# Editing an antibody Fv against Treponema pallidum HPr

The target is the phosphocarrier protein HPr from Treponema pallidum: MVVKTVRVLNRAGVHARPAALIVQAASRFDSKIMLVRDTIRVNAKSIMGVMAMAAGCGSELELVVEGPDEVAALSAIERLFQNKFEEE

The starting Fv, with each chain numbered sequentially: VH: QVQLVQSGAEVKKPGASVKVSCKASGYTSTIKVINWMRQAPGQGLEWMGWIYILANEKTYADKFQGRVTFTLDTSISTAYMELSRLRSDDTAVYYCARLSDDYPLLGAFDIWGQGTLVTVSS VL: DVVMTQSPLSLPVTLGQPASISCRSSQSVVHSDGNTQLHWYLQKPGQSPQLLIYEVSNRFSGVPDRFSGSGSGTDFTLKISRVEAEDVGVYYCMQKSYSTFTFGQGTKLEIK

Folding the sequences together gives this model.
């Protein structure tokens, strides 16, 4: 298991488009991928779960990854947050 | 600085339980997963399991499944390891350690508590 | 179930001479993404273990460059180019398998 903090840096937060990007990236990996905030934990491969977090700009999440490709998966998801989901 | 400070040495009889504390201080937000290890006298290190603090999720090593319980008191930044039905071969120094959250250190234990000696004797 | 086997278990070394410690796993510890979760710790006398080398070959902060790690697959080596008195202690390799961890038996390095 690997755990790292990610921050929502785009102005609009994790709305439908960033949520879809997260789910698409996460679904390429065999590892279990969770986003955790304030004791709420969601499957990063579930669009319903990611949307339910309603993570706004400036939110901190813990990215929790466990599995055979856990480091590559963590890197891929972290990169989406760092690049602001290619948004403002 | 982040530190892990453990409770003091304990002497127990066979069949009893022991609860070892591991208190975090400093930048405690960097402590996301606590691992527990033990070291019998003159022996090597043995991994017992971990607790993921934010979600209160736990994994126990197969050898300890059913005898060990990890708990938290987040109000005082403290993790606990309780080992039940103690035997003489549970005599060991018990350690807590942080799982690193830094990218190049992923999967390593970079901060350790000082250790807690538990002696089990009749 | 991954078993980590170190050799030697006892390693007397003359000051200023090289030292080498072997760690062998019962199966490959290379993950499907190519990462190798193989780490080395030093436990000095009377102290807690401290991280020395992470992911096979990377020195942890503050670790002198006389320490180096190498290996792949199932065979890993820790080397000390010139042993100093402060290097005394027990060296452990550890592998990480997603959510579980396994230590080697330890190698006790002594000056003699």
């Amino acid at each position: 298991m690997v755990v790292k903090t990610v921050r929502v840096l785009n102005r609009a937060g994790v709305h439908a488009r960033p949520a879809a990007l997260i789910v698409q990236a996460a679904s390429r990996f065999d590892s279990k991928i969770m986003l955790v905030r304030d004791t709420i934990r969601v499957n990063a491969k579930s669009i319903m779960g990611v949307m339910a977090m309603a993570a706004g700009c400036g939110s901190e999440l813990e990215l929790v990854v466990e599995g055979p490709d856990e480091v590559a998966a963590l890197s891929a998801i972290e990169r989406l947050f760092q690049n602001k989901f290619e948004e403002e | 600085q982040v530190q892990l400070v453990q409770s003091g040495a304990e002497v127990k009889k066979p069949g009893a339980s022991v609860k070892v504390s591991c208190k975090a201080s400093g930048y405690t937000s960097t402590i996301k997963v606590i691992n527990w290890m033990r070291q019998a006298p003159g022996q090597g290190l043995e991994w017992m399991g971990w607790i993921y603090i934010l979600a209160n999720e736990k994994t126990y090593a197969d050898k300890f499944q059913g005898r060990v319980t990890f708990t938290l008191d987040t109000s005082i930044s403290t993790a606990y390891m309780e080992l039940s039905r103690l035997r003489s071969d549970d005599t060991a120094v018990y350690y807590c350690a942080r799982l690193s959250d830094d990218y190049p250190l992923l999967g390593a234990f970079d901060i350790w508590g000082q250790g807690t000696l538990v002696t089990v004797s009749s | 179930d991954v078993v980590m086997t170190q050799s030697p278990l006892s390693l007397p070394v003359t000051l200023g001479q090289p030292a080498s410690i072997s760690c062998r796993s019962s199966q490959s510890v290379v993950h499907s993404d190519g990462n190798t979760q193989l780490h080395w710790y030093l436990q000095k006398p009377g102290q807690s273990p401290q991280l020395l080398i992470y992911e096979v070959s990377n020195r942890f902060s503050g670790v002198p460059d006389r320490f180096s790690g190498s290996g792949s697959g199932t065979d890993f080596t820790l080397k000390i180019s010139r042993v100093e008195a402060e290097d005394v202690g027990v060296y452990y390799c550890m592998q990480k398998s997603y959510s579980t961890f396994t230590f080697g038996q330890g190698t006790k390095l002594e000056i003699k």

All structures and effects on binding described here come from computed models of the complex, not from measurements.

## Mutant 1: light D33Y

Light D33Y, in CDR-L1, leaves predicted affinity about the same. The aspartate lies against target D69 and A72 and hydrogen-bonds to the backbone of target V71 and A72. Tyrosine gives up those bonds but adds packing against target F29, so gain and loss may cancel. The starting design is retained.

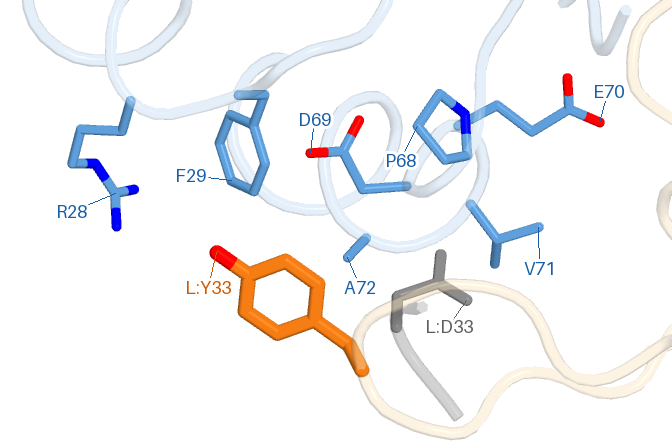
Light D33Y near target F29, D69, V71 and A72, with the old side chain gray, the new one orange and target residues blue. In every panel, a dashed line is a polar contact in that particular model; the text goes by what most predictions agree on, which may be fewer bonds.

## Mutant 2: heavy K32N and light Y98N

With heavy K32N in CDR-H1 and light Y98N in CDR-L3, predicted binding is far weaker. The lysine rests against target V3, T5 and E62 and hydrogen-bonds to T5. The tyrosine covers target G67 and P68, while its backbone pairs with that of target M1. The mutant cannot be placed reliably on the target, and neither edit can be blamed alone. Both are discarded.

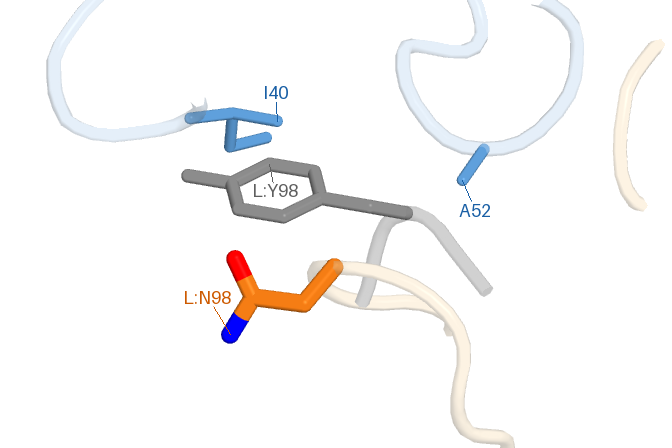
Light Y98N near target I40 and A52, with the old binder overlaid on the new pose.

## Mutant 3: heavy A55L and light S32R

Combining heavy A55L in CDR-H2 with light S32R in CDR-L1 increases predicted affinity. The alanine only grazes target R41, whereas leucine reaches across target V36, T39 and R41. Arginine keeps the serine's backbone-to-backbone hydrogen bond with target P68 and adds salt bridges to the target's loop residues D30 and D69. Fuller packing and complementary charge could both help, though this mutant does not separate them. It becomes the best design so far.

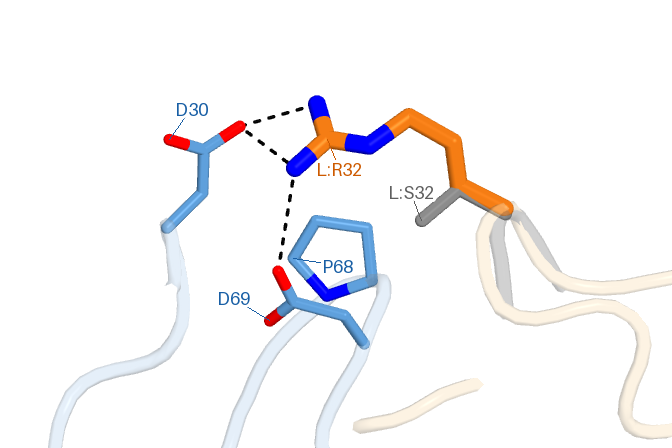
Light S32R with target D30, P68 and D69.

## Mutant 4: heavy K32L

Heavy K32L greatly underperforms the best design so far in silico. The lysine lies along target V3, K4, T5 and E62, on the surface of the target's strands. Leucine offers hydrocarbon for packing but cannot supply the hydrogen bond to T5, and no dependable binding arrangement emerges. Because this edit stands alone, it suggests that the site needs a polar group. Lysine stays.

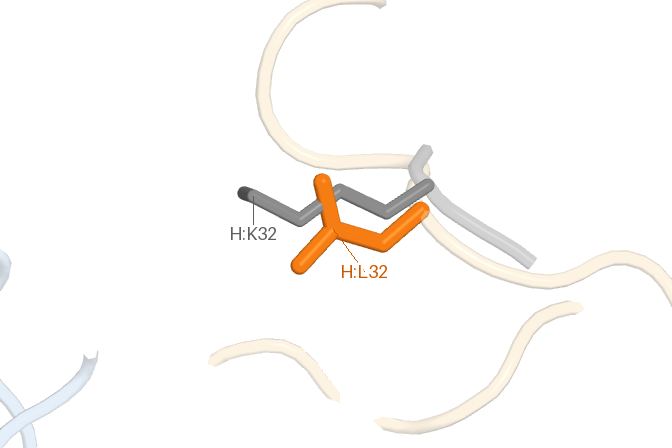
Heavy K32L, with the old binder overlaid on the new pose and no target residue near enough to draw.

## Mutant 5: heavy K32G and light Y98M

Pairing heavy K32G with light Y98M sharply decreases predicted affinity. Glycine has no side chain to reach target V3, T5 or E62, and methionine lacks the ring that covers target G67 and P68. The modelled complex is too uncertain to reveal any replacement contacts, and either edit could be responsible. Neither is kept.

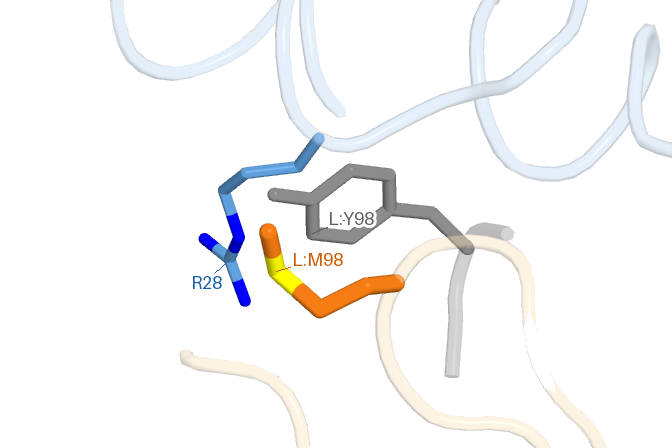
Light Y98M near target R28, with the old binder superimposed on the new pose.

## Mutant 6: heavy L99W and light Y98M

Heavy L99W, in CDR-H3, together with light Y98M makes predicted binding much weaker. Tryptophan presses against target M1, which leucine only brushes, but heavy V33 loses its own contact there. The new methionine preserves the backbone bond to target M1 yet loses the packing against G67 and P68. Every mutant lacking light Y98 fares badly, which suggests that its flat ring suits this target loop, although it is never edited alone. Both edits are dropped.

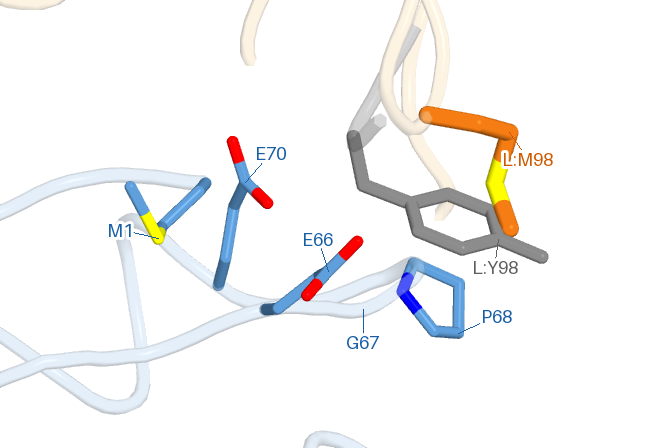
Light Y98M with target M1, G67 and P68.

## Mutant 7: heavy L54R

Heavy L54R, in CDR-H2, slightly increases predicted affinity. Leucine sits against target V36, D38 and E62, a largely acidic patch. Arginine retains these contacts and adds a salt bridge to E62. Its long stem plausibly does the leucine's job while its positive tip complements the acids. This mutant is now the best design so far.

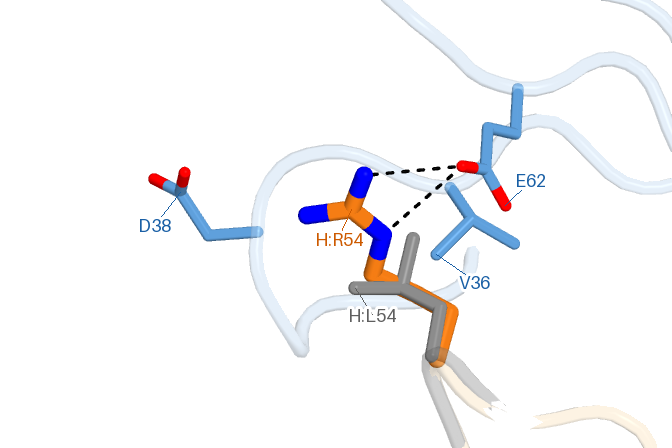
Heavy L54R with target V36, D38 and E62.

## Mutant 8: heavy K32H

After heavy K32H, predicted binding is essentially unchanged. Histidine still contacts target V3 and E62, keeps the hydrogen bond to T5 and adds another to E62. Set beside the leucine, glycine and asparagine mutants, this suggests that the position needs both hydrogen-bonding ability and enough reach, which asparagine may lack. With no clear gain, lysine remains.

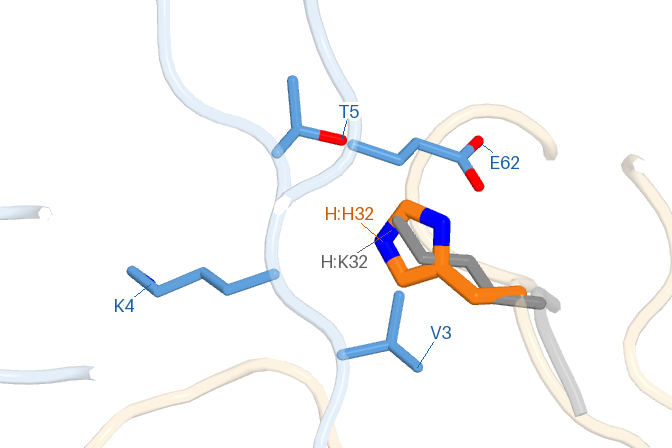
Heavy K32H with target V3, K4, T5 and E62.

## Mutant 9: heavy L99Y

Heavy L99Y roughly matches the best design so far in silico. Like leucine, tyrosine makes only glancing contact with target M1, so its ring seems to add little. New packing appears elsewhere, including heavy L106 against target V2, without shifting the outcome. The edit is not carried forward.

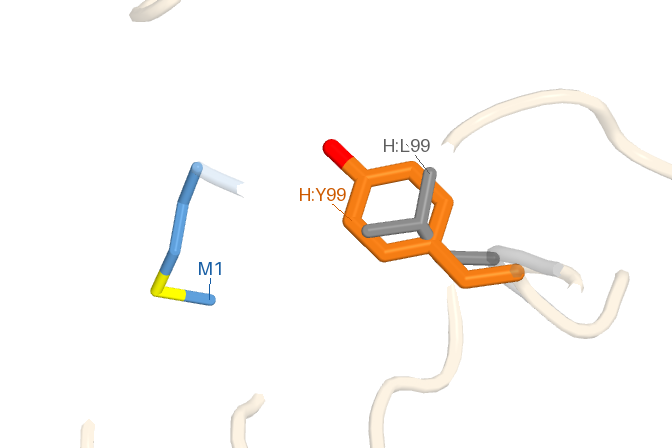
Heavy L99Y beside target M1.

## Mutant 10: heavy L55A

The reversion heavy L55A decreases predicted affinity. Alanine contacts target R41 and hydrogen-bonds to it through the backbone, but no longer reaches target V36 or T39. This isolates one edit from mutant 3: leucine contributes in its own right, probably by covering surface that a methyl group leaves exposed. Leucine is kept.

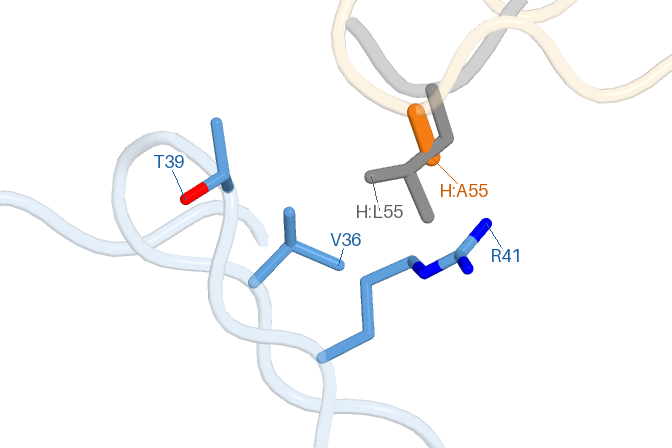
Heavy L55A with target V36, T39 and R41.

## Mutant 11: heavy D101S

Heavy D101S, in CDR-H3, has little effect on predicted affinity. The aspartate residue bonds to target K4 through its backbone, while serine merely skims target V3 and K4. New contacts may compensate, as heavy L105 meets target K4 and heavy K32 forms a salt bridge with target E62. The best design so far keeps its aspartate.

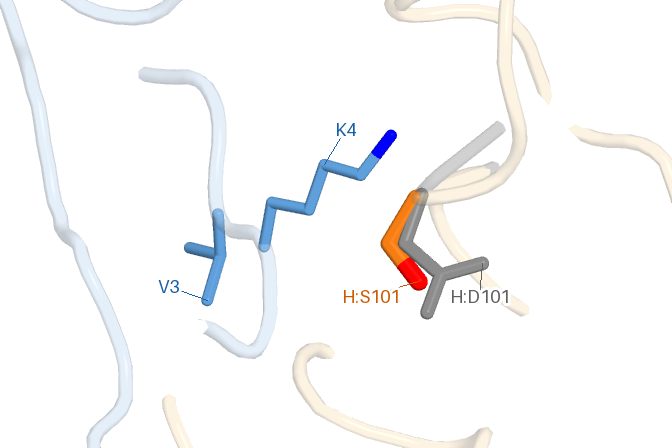
Heavy D101S with target V3 and K4.

## Mutant 12: light Q37Y

With light Q37Y in CDR-L1, predicted binding is stronger. Glutamine scarcely reaches V71 on the target's helix, whereas tyrosine settles against it, and an aromatic face is a likely better partner for a nonpolar valine. Elsewhere, heavy D102 gains a salt bridge to target K4, and light D33 loses its bonds to the backbone of target V71 and A72. The benefit may therefore reflect a wider adjustment as well as local packing. This becomes the best design so far.

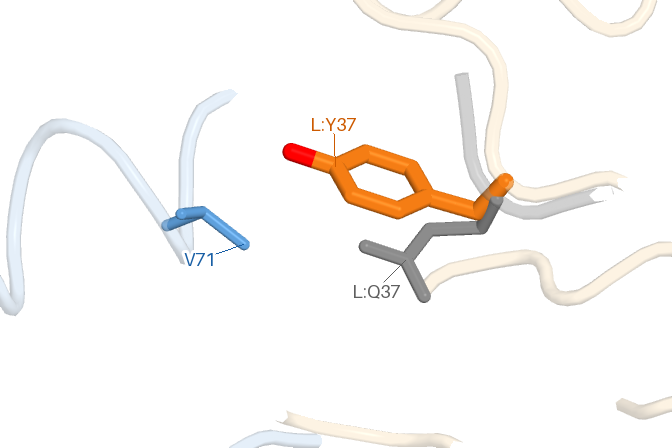
Light Q37Y beside target V71.

## Mutant 13: light H31G

Light H31G, also in CDR-L1, causes a large decrease in predicted affinity. Both residues have only marginal contact with target P68, so direct contacts do not explain the result. Glycine may loosen the loop and shift the binder, consistent with the loss of the links from heavy K32 to target T5 and from heavy D102 to target K4. Histidine is retained.

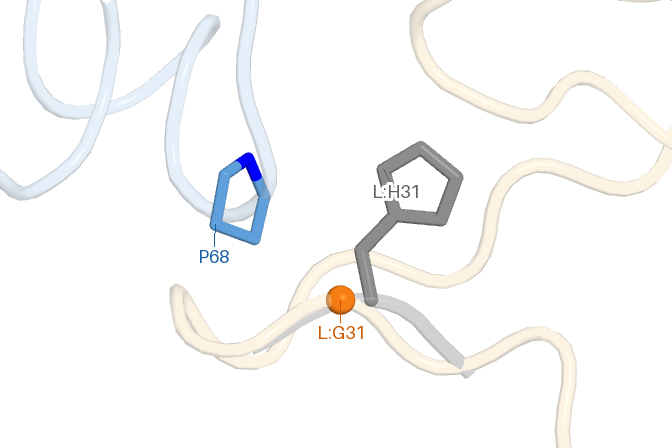
Light H31G beside target P68.

## Mutant 14: light R32N

Light R32N underperforms the best design so far in silico. Asparagine preserves the packing and backbone bond with target P68 but loses the contact and salt bridge with target D30. Like the original serine, it is short and neutral, so arginine's advantage probably lies in reach and charge. Arginine stays.

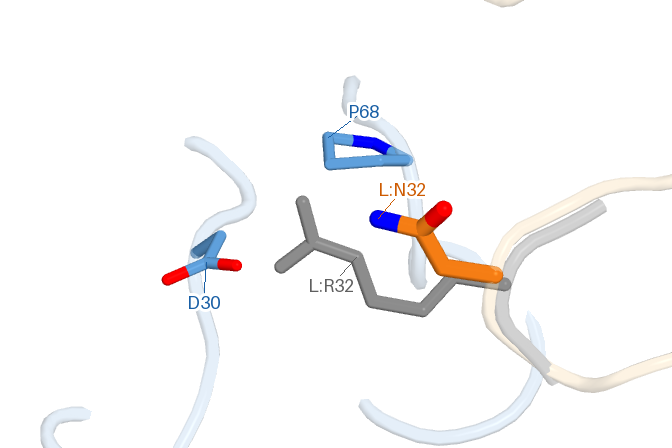
Light R32N with target D30 and P68.

## Mutant 15: heavy R54Y

Heavy R54Y makes predicted binding far weaker. Tyrosine still touches target E62 but cannot form the salt bridge, and it loses target V36 and D38. Neighboring heavy Y52 also loses its hydrogen bond to target E62. Since neutral leucine is only slightly behind arginine, charge alone is an unlikely explanation, and the rigid ring probably fits poorly. The edit is rejected.

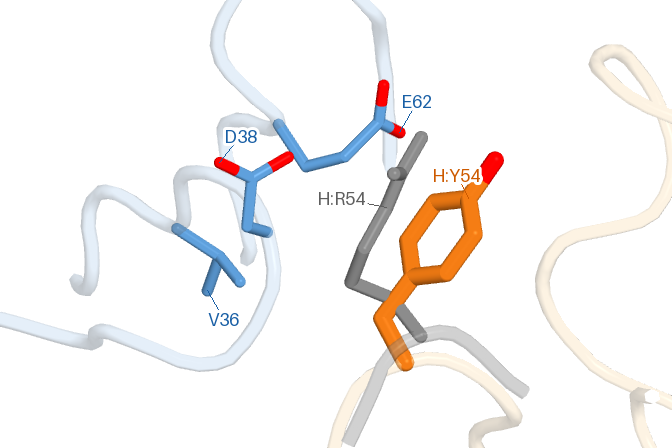
Heavy R54Y with target V36, D38 and E62.

## Mutant 16: heavy Y103D and heavy L106P

When CDR-H3 carries both heavy Y103D and heavy L106P, predicted affinity decreases steeply. Aspartate replaces the tyrosine's packing against target K4 with a salt bridge, but sits near the like charge of target E78. Proline abandons the leucine's hydrophobic contacts with target V2 and L74 and may distort the loop. Repulsion and lost packing could each contribute, and their shares are unknown. Neither edit is adopted.

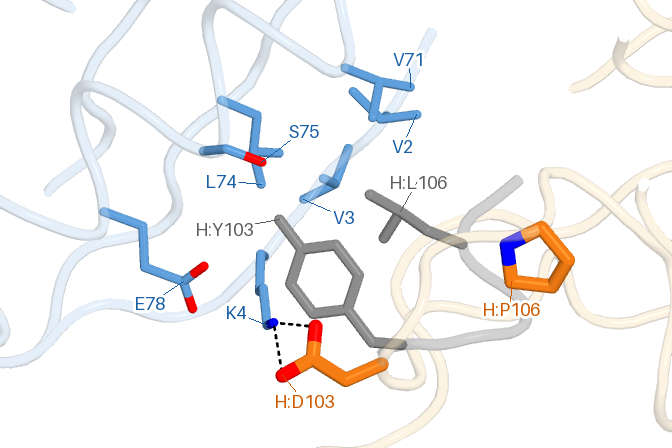
Heavy Y103D and heavy L106P with target V2, K4, L74 and E78.

## The final design and what the target favors

The best design overall is mutant 12, which carries heavy L54R, heavy A55L, light S32R and light Q37Y. Its predicted binding is far stronger than that of the starting design, and its interface is modelled with confidence.

Its sequence is: VH: QVQLVQSGAEVKKPGASVKVSCKASGYTSTIKVINWMRQAPGQGLEWMGWIYIRLNEKTYADKFQGRVTFTLDTSISTAYMELSRLRSDDTAVYYCARLSDDYPLLGAFDIWGQGTLVTVSS VL: DVVMTQSPLSLPVTLGQPASISCRSSQSVVHRDGNTYLHWYLQKPGQSPQLLIYEVSNRFSGVPDRFSGSGSGTDFTLKISRVEAEDVGVYYCMQKSYSTFTFGQGTKLEIK

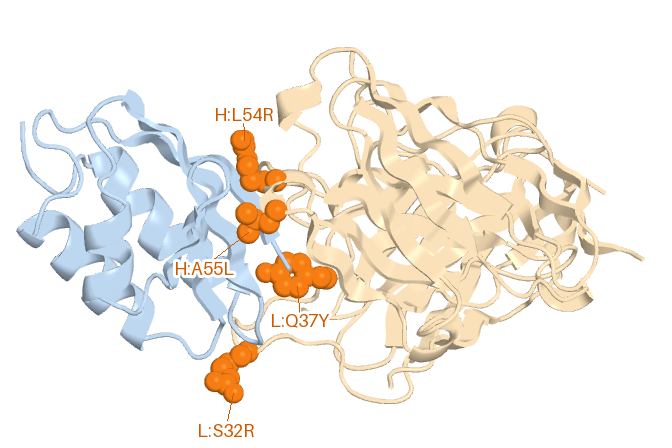
The final complex, with the target pale blue, the binder pale orange and side chains that differ from the start as orange spheres.

Along the target's strands, the predictions favor lysine or histidine at heavy 32, able to hydrogen-bond with target T5. They also favor a flexible side chain at heavy 54, with arginine slightly preferred beside target E62, and leucine at heavy 55 to cover target V36 and T39.

On the light chain, they favor a long, positive side chain at position 32 facing target D30, and an aromatic ring at position 37 against target V71. Light Y98, heavy Y103 and heavy L106 appear worth preserving, though that evidence comes from paired edits. Salt bridges from heavy E57 to target R41 and from light K96 to target E70 also support the modelled interface but are untested.

The predictions argue against leucine or very short residues at heavy 32, tyrosine at heavy 54 and, more tentatively, an acid near target E78. They also disfavor glycine at light 31, even though that position hardly meets the target.